# Fitting a nanobody to an acyl carrier protein

The nanobody covered a largely helical surface of a Streptomycetaceae acyl carrier protein, where exposed hydrophobic side chains lay among mostly acidic neighbours. All structures and binding effects here were model predictions, and experiments might show otherwise.

Target: MTETRNEVTRPSMTREEIVRALSDIVRDVTDLPSERIDENKAFVADLELDSLRMVQIVVAAEDRFGVTISEEKAWELRTVADAVTWIQDALEPAATHPEHRSRTAGPATSPATGDDR

Starting nanobody: DVQLVESGGGLVQPGGSLRLSCAASGFTFSIESHGWFRQAPGKEREFIGAIQVEKGRYFYAVSVKGRFTISRDNSKNTLYLQMNSLRPEDTAVYYCAAGRADEEGEPGPEYWGQGTLVTVSS

Here is the predicted structure of the unmutated complex.
Amino acid sequence: MTETRNEVTRPSMTREEIVRALSDIVRDVTDLPSERIDENKAFVADLELDSLRMVQIVVAAEDRFGVTISEEKAWELRTVADAVTWIQDALEPAATHPEHRSRTAGPATSPATGDDR
Amino acid sequence: DVQLVESGGGLVQPGGSLRLSCAASGFTFSIESHGWFRQAPGKEREFIGAIQVEKGRYFYAVSVKGRFTISRDNSKNTLYLQMNSLRPEDTAVYYCAAGRADEEGEPGPEYWGQGTLVTVSS
């Protein structure tokens, strides 16, 4: 795995940057020492977080990373690494969202050939 | 004194509805998250749902989503739990809890109510 920083033309974060930012959020919400927090820790089993703390962490992460984490996804993310990976995927450039954007697949949206209804 | 006081528990038939209240008083700081938990006899305490107050965003456990609704009256600093389509499995002591959001970021919840008993039985 290379940690070489290749410039990307879109706003994105490296995995290491996401780990650091999420760990800071967990520390701010829980008052746990930084030594207790790393990627392998489970939020509930290892960090002993209750669901109100998880709610706070989820909202803080949404604000920090500009993502939306559904209730269902929030409860599926068991470890710090799970959350980092999901956030990294959610921050992928817009080109990786064409499957979400295939709904705009009409190549001509100009008034000349027809409005998408 | 910081207090959370639940009320509204009682005996209700299956399929019925009940509304719980949690009045928060004595807080000199902002409540960041305010939520409901329950504990059935012999079971671990279970999260039901919460509001993150600043964003007005609600979270619900899968087991109650669609049947239970949380709302908050900010002027009274009171959290509500509307429980519909109640089942015997919903029998539990229901607890209100709150987490603070001061600038020091202390973890929550630090505050719990005494609980109110809900019994769902014929």
């Amino acid at each position: 795995m290379t940690e070489t920083r290749n410039e990307v033309t879109r706003p994105s974060m490296t995995r290491e940057e996401i780990v650091r930012a999420l760990s800071d959020i967990v520390r701010d919400v829980t008052d746990l020492p930084s030594e207790r927090i790393d990627e392998n820790k489970a939020f509930v089993a290892d960090l002993e977080l209750d669901s109100l703390r998880m709610v706070q962490i989820v909202v803080a992460a949404e604000d920090r990373f500009g993502v939306t984490i559904s209730e269902e996804k929030a409860w599926e993310l068991r470890t710090v690494a799970d959350a980092v990976t999901w956030i990294q995927d959610a921050l992928e450039p817009a080109a990786t969202h064409p499957e979400h954007r295939s709904r705009t697949a009409g190549p001509a949206t100009s008034p000349a050939t027809g409005d998408d209804r | 004194d910081v207090q959370l006081v639940e009320s509204g528990g009682g005996l209700v038939q299956p399929g019925g509805s009940l509304r719980l209240s949690c009045a928060a008083s004595g807080f000199t700081f902002s409540i960041e998250s305010h939520g409901w938990f329950r504990q059935a006899p012999g079971k671990e305490r279970e999260f039901i749902g919460a509001i993150q107050v600043e964003k007005g965003r609600y979270f619900y456990a899968v087991s109650v989503k669609g049947r239970f609704t949380i709302s908050r009256d900010n002027s009274k600093n009171t959290l509500y739990l509307q429980m519909n389509s109640l089942r015997p499995e919903d029998t539990a002591v229901y607890y209100c809890a709150a987490g603070r959001a001061d600038e020091e970021g202390e973890p929550g919840p630090e505050y719990w109510g005494q609980g109110t008993l809900v019994t769902v039985s014929s």

Numbering ran sequentially along each chain, without an antibody scheme. Each step mutated the incumbent, the best nanobody so far, in its binding loops (CDRs).

## Step 1

Ser33 to Ile came with Phe59 to Arg. In CDR1, Ser33 had touched target Leu52 and hydrogen-bonded to Gln56; in CDR2, Phe59 had rested against target Val55, Val58, Val59 and Trp75. Computed binding went down sharply, leaving no reliable pose. A charge probably suited that hydrophobic patch poorly, although neither mutation was tested alone.

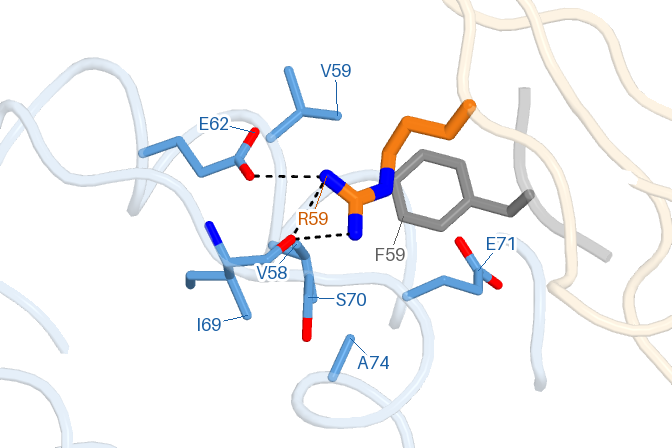
Phe59 to Arg near target Val58 and Glu62, with the old side chain gray, the new orange and target residues blue. Here and below, any dashes link polar atoms that lie close in one sampled model; the text follows the consensus of the predictions, so the two can differ.

## Step 2

Arg57 to Ser replaced a CDR2 residue that had formed a salt bridge with target Glu62 and a hydrogen bond to the Ile69 backbone. Computed binding fell steeply. No convincing complex emerged, plausibly because short, neutral serine could reproduce neither interaction.

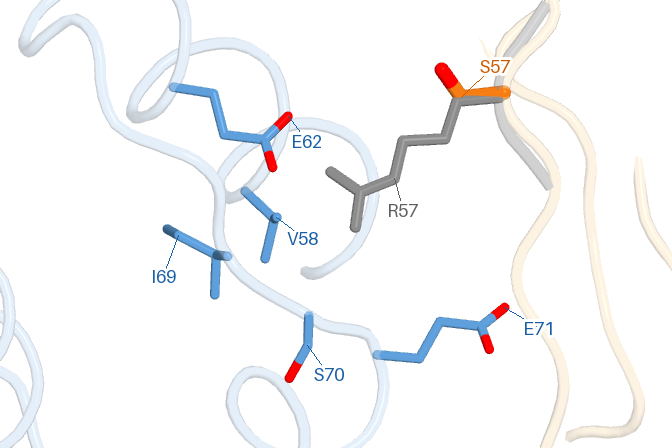
Arg57 to Ser, overlaid on the earlier pose near target Glu62 and Ile69.

## Step 3

Phe59 to Lys was paired with Pro109 to Glu in CDR3. The ring had covered the target's valine patch, and the proline had touched target Asp50 and Leu52. Computed binding dropped far, and placement became uncertain. Either new charge may have been costly against nonpolar surface.

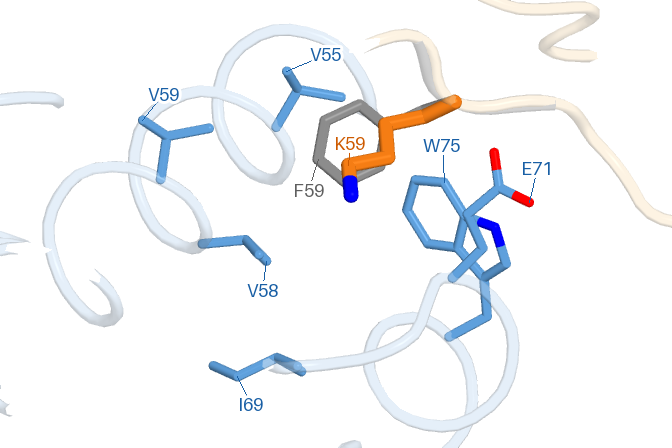
Phe59 to Lys, overlaid on the earlier pose near target Val55 and Trp75.

## Step 4

Ala50 to Pro altered a CDR2 residue that had grazed target Leu52. Computed binding went down, without a dependable pose. So slight a contact explained little; proline may have distorted the backbone.

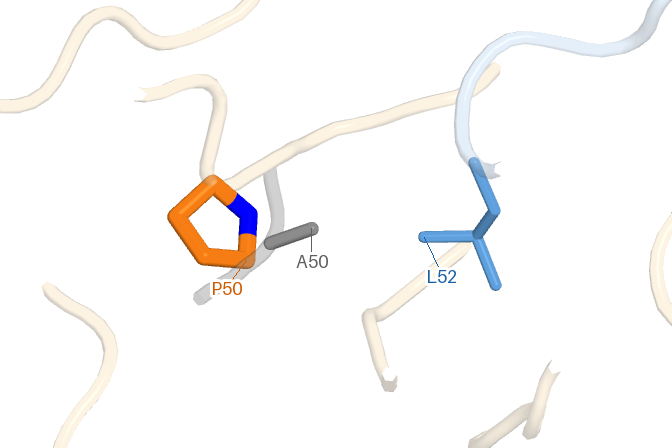
Ala50 to Pro, overlaid on the earlier pose beside target Leu52.

## Step 5

Lys55 to His changed a CDR2 side chain that had lain against target Val59 and paired with Asp63. A large fall in computed binding followed, with the pose unresolved. Histidine, shorter and mostly neutral, probably could not sustain the salt bridge.

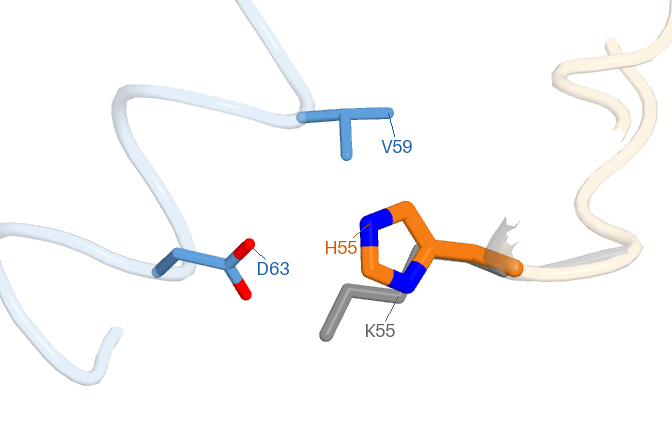
Lys55 to His, overlaid on the earlier pose near target Val59 and Asp63.

## Step 6

CDR3 received Pro107 to Leu and Gly108 to Met. The proline had brushed target Val29 and Arg53, and the glycine backbone had hydrogen-bonded to that arginine. Computed binding went down heavily. No trustworthy pose remained; perhaps the larger residues reshaped the loop.

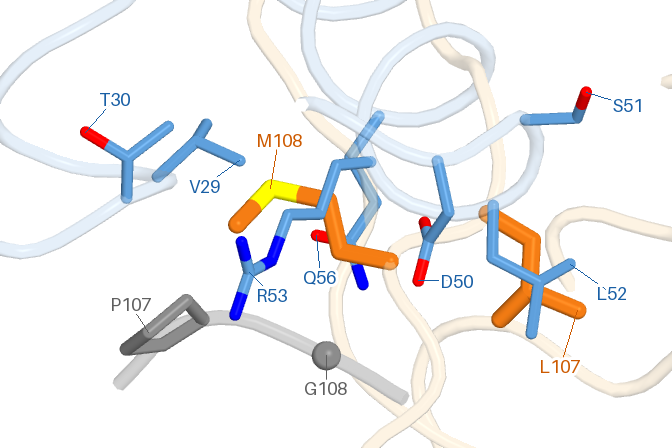
Pro107 to Leu and Gly108 to Met, overlaid on the earlier pose near target Val29 and Arg53.

## Step 7

Gly35 to Glu, Arg57 to His, Gly99 to Tyr and Glu106 to Pro came together. Arg57 had held target Glu62 and Ile69; both glycines had grazed target Leu52, Gly99 also Gln56, and Glu106 had brushed target Val29. Computed binding plunged, and no pose was convincing. Losing the arginine could have sufficed, as in step 2.

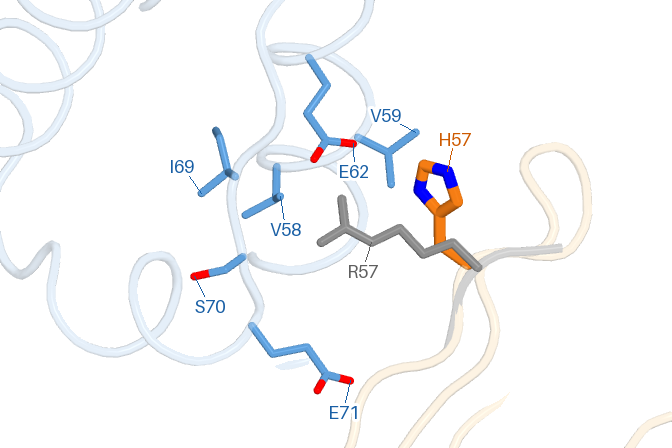
Arg57 to His, overlaid on the earlier pose near target Glu62 and Ile69.

## Step 8

This step combined Gly35 to Met, Phe59 to Val, Arg100 to Gly and Pro107 to Asp. Phe59 had covered the valine patch, while the others had only skimmed the target. Computed binding declined, and the pose was uncertain. Valine may have been too small to replace the ring, though the causes were inseparable.

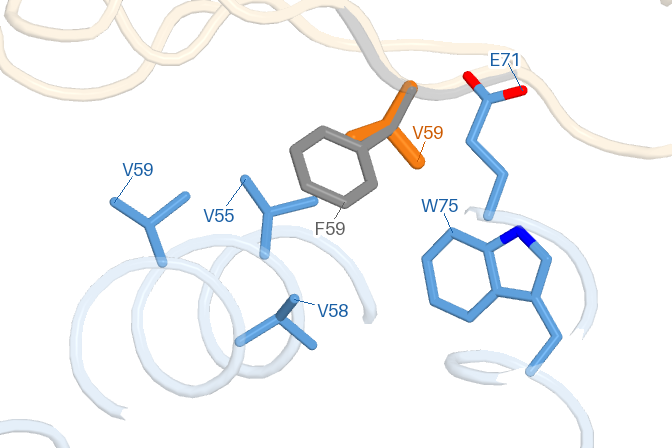
Phe59 to Val, overlaid on the earlier pose near target Val58 and Trp75.

## Step 9

Ser33 to Phe enlarged the residue that had met target Leu52 and Gln56. Computed binding went down, with no secure placement. The ring lacked serine's hydrogen-bonding hydroxyl and probably crowded the site.

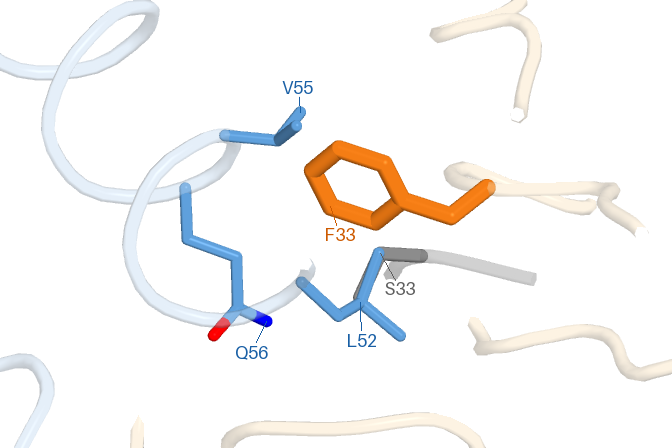
Ser33 to Phe near target Leu52, Val55 and Gln56.

## Step 10

Gly108 to Ser added a side chain where the backbone had bonded to target Arg53. Computed binding went up, making this variant the incumbent. The bond persisted, and binder Glu110 gained contact with target Leu52. Serine found no new partner but may have steadied the loop, being less flexible than glycine.

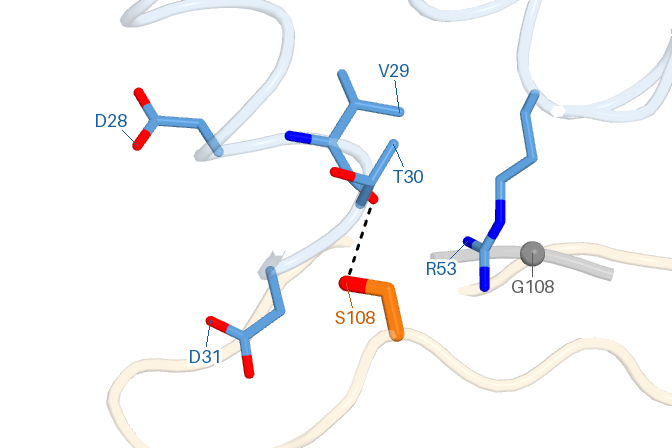
Gly108 to Ser near target Thr30 and Arg53, with the old binder overlaid on the new pose.

## Step 11

The mutations were Gly56 to Tyr, Tyr58 to Val, Ala98 to Lys and Asp102 to Asn. Gly56 had lacked a steady partner, Tyr58 and Ala98 had grazed target Glu71 and Leu52 respectively, and Asp102 had touched the like-charged target Asp28. Computed binding fell greatly, without a reliable pose. The contacts did not explain this; disturbed loop structure was one possibility.

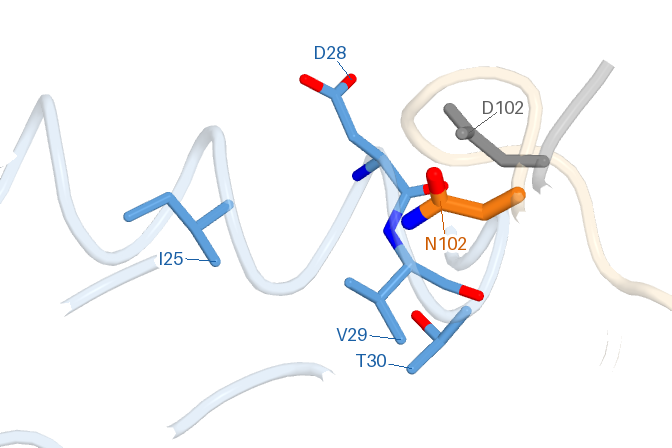
Asp102 to Asn, overlaid on the earlier pose near target Asp28.

## Step 12

Ser108 to Asn revisited the position whose backbone held target Arg53. Computed binding stayed about level, so serine remained. Asparagine kept the bond and touched target Thr30, while binder Phe37 regained contact with target Leu52, all without evident benefit.

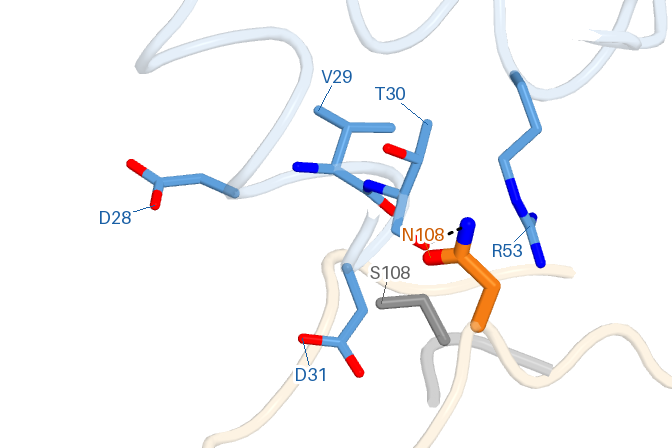
Ser108 to Asn near target Thr30 and Arg53.

## Step 13

Phe29 to Ser, Ser33 to Val, Ala101 to Arg and Glu106 to Ser were combined. Ser33 had rested on target Leu52 and Gln56, Glu106 had brushed target Asp31, and the others had lacked steady contacts. Computed binding rose, and all four were carried forward.

In a shifted pose, Val33 additionally reached target Val55, though binder Gln52 lost it. Arg101 formed a salt bridge and a backbone hydrogen bond with target Asp28. Compact hydrophobic packing and charge pairing may both have helped, but neither was isolated.

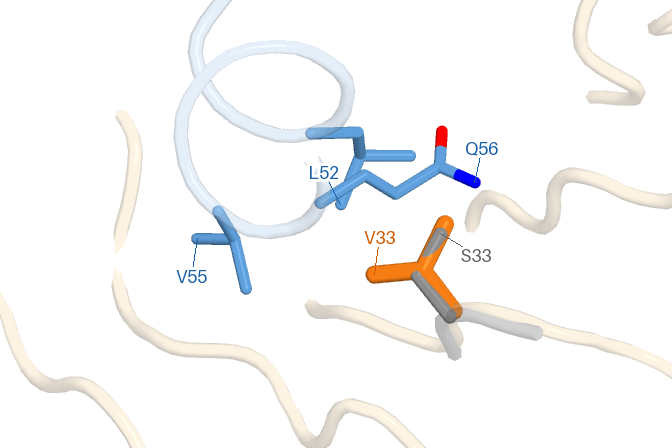
Ser33 to Val near target Leu52, Val55 and Gln56.

## Step 14

Gly99 to Leu accompanied Glu110 to Asn in CDR3. Gly99 had lacked a steady contact; Glu110 had touched target Leu52 and paired with Arg53, but lay near acidic Asp50. Computed binding went up, and the pair entered the incumbent.

The pose shifted, with Leu99 nestling against target Leu52, Arg53 and Gln56, and Asn110 hydrogen-bonding to target Asp50. Binder Asp102 took over the salt bridge to target Arg53, while binder Arg101 lost its backbone bond. Added packing and relief of charge repulsion were both plausible contributors.

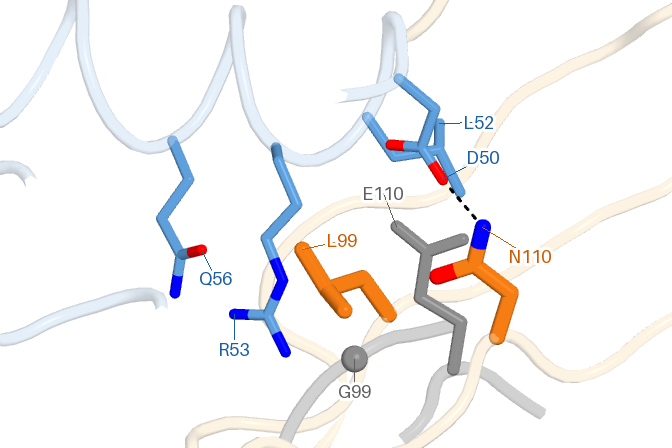
Gly99 to Leu and Glu110 to Asn near target Asp50, Leu52, Arg53 and Gln56.

## Step 15

Glu32 to Leu, Arg57 to Ser, Tyr58 to Phe and Phe59 to Gln came next. On the target, Glu32 had bonded to Gln56, Arg57 had held Glu62 and Ile69, Tyr58 had grazed Glu71, and Phe59 had covered the valines, Glu71 and Trp75. Computed binding dropped sharply, leaving no credible pose. Arg57 to Ser had been damaging alone, and the other losses probably compounded it.

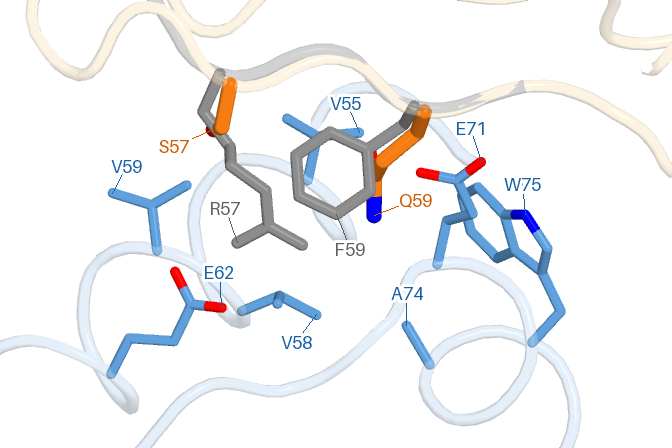
Phe59 to Gln and Arg57 to Ser, overlaid on the earlier pose near target Val58, Glu62 and Trp75.

## Step 16

This variant carried Gln52 to Ala, Tyr58 to Thr, Gly105 to Thr and Asn110 to Tyr. Gln52 had touched target Val55 and Val59, Tyr58 had skimmed target Glu71, Gly105 had lacked a partner, and Asn110 had bonded to target Asp50. Computed binding barely moved, and the incumbent stayed.

Tyr110 kept that bond and leaned on target Asp50 and Leu52, but Ala52 scarcely reached the valines and binder Asp102 lost its salt bridge. Gains and losses may have cancelled.

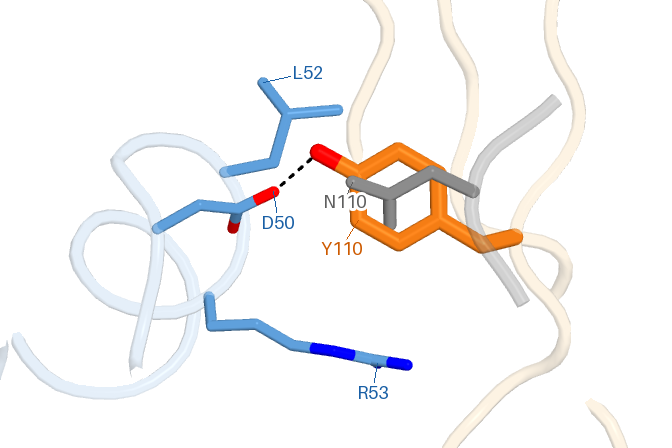
Asn110 to Tyr near target Asp50, Leu52 and Arg53.

## Step 17

Arg57 to His, Phe59 to Arg, Leu99 to Val and Ser106 to Arg were made together. Arg57 had held target Glu62 and Ile69, Phe59 the valine patch, and Leu99 target Leu52, Arg53 and Gln56; Ser106 had brushed target Asp31. Computed binding went down.

As the pose shifted, Arg59 took over the bonds to target Glu62 and Ile69 but retained only Val58 from the patch. His57 touched target Val59, Val99 kept only target Arg53, and Arg106 found no steady partner. The new polar contacts apparently could not repay the lost packing.

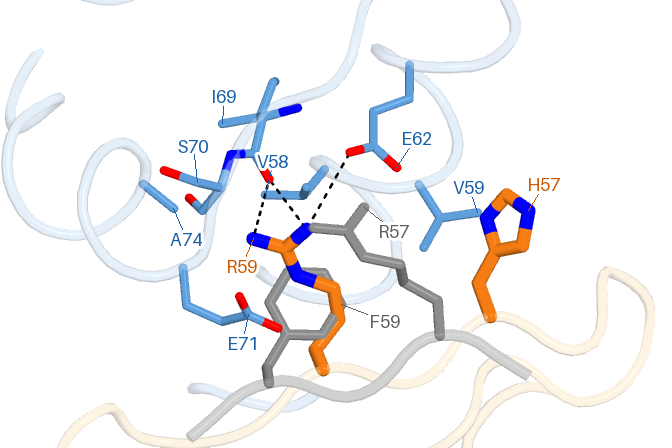
Phe59 to Arg and Arg57 to His near target Val58, Val59, Glu62 and Ile69.

## What the predictions favored

The best design came from step 14, with computed binding far above the start. It carried Phe29 to Ser, Ser33 to Val, Gly99 to Leu, Ala101 to Arg, Glu106 to Ser, Gly108 to Ser and Glu110 to Asn.

Final nanobody: DVQLVESGGGLVQPGGSLRLSCAASGFTSSIEVHGWFRQAPGKEREFIGAIQVEKGRYFYAVSVKGRFTISRDNSKNTLYLQMNSLRPEDTAVYYCAALRRDEEGSPSPNYWGQGTLVTVSS

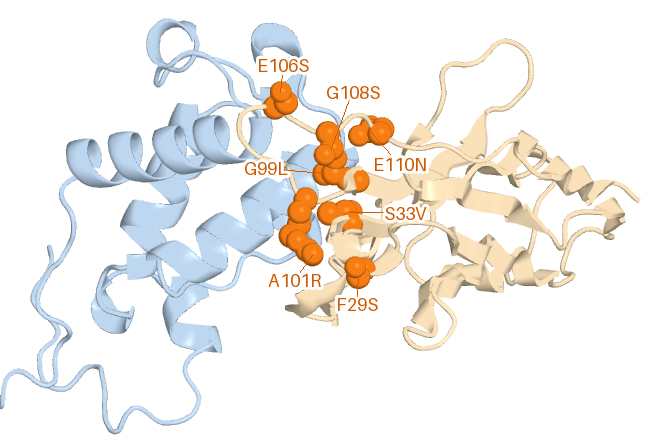
The final complex, with the target pale blue, the binder pale orange and side chains differing from the start as orange spheres.

The predictions favored hydrophobic cover for target Leu52, the valines and Trp75: an aromatic ring at binder position 59, compact valine at 33 and leucine at 99, supported by framework Phe37 and Phe47. Around these, they favored long, positive side chains at 55 and 57, facing target Asp63 and Glu62, while framework Lys65 paired with target Glu71 and Glu72. In CDR3, a small polar residue suited 108, and a neutral hydrogen-bonding residue appeared to suit 110.

They disfavored shortening Lys55 or Arg57, proline at binder position 50 and a bulky ring at 33. Every replacement of Phe59 also accompanied lower computed binding, although that evidence, like the support for Val33, Leu99 and Asn110, came only from combined mutations.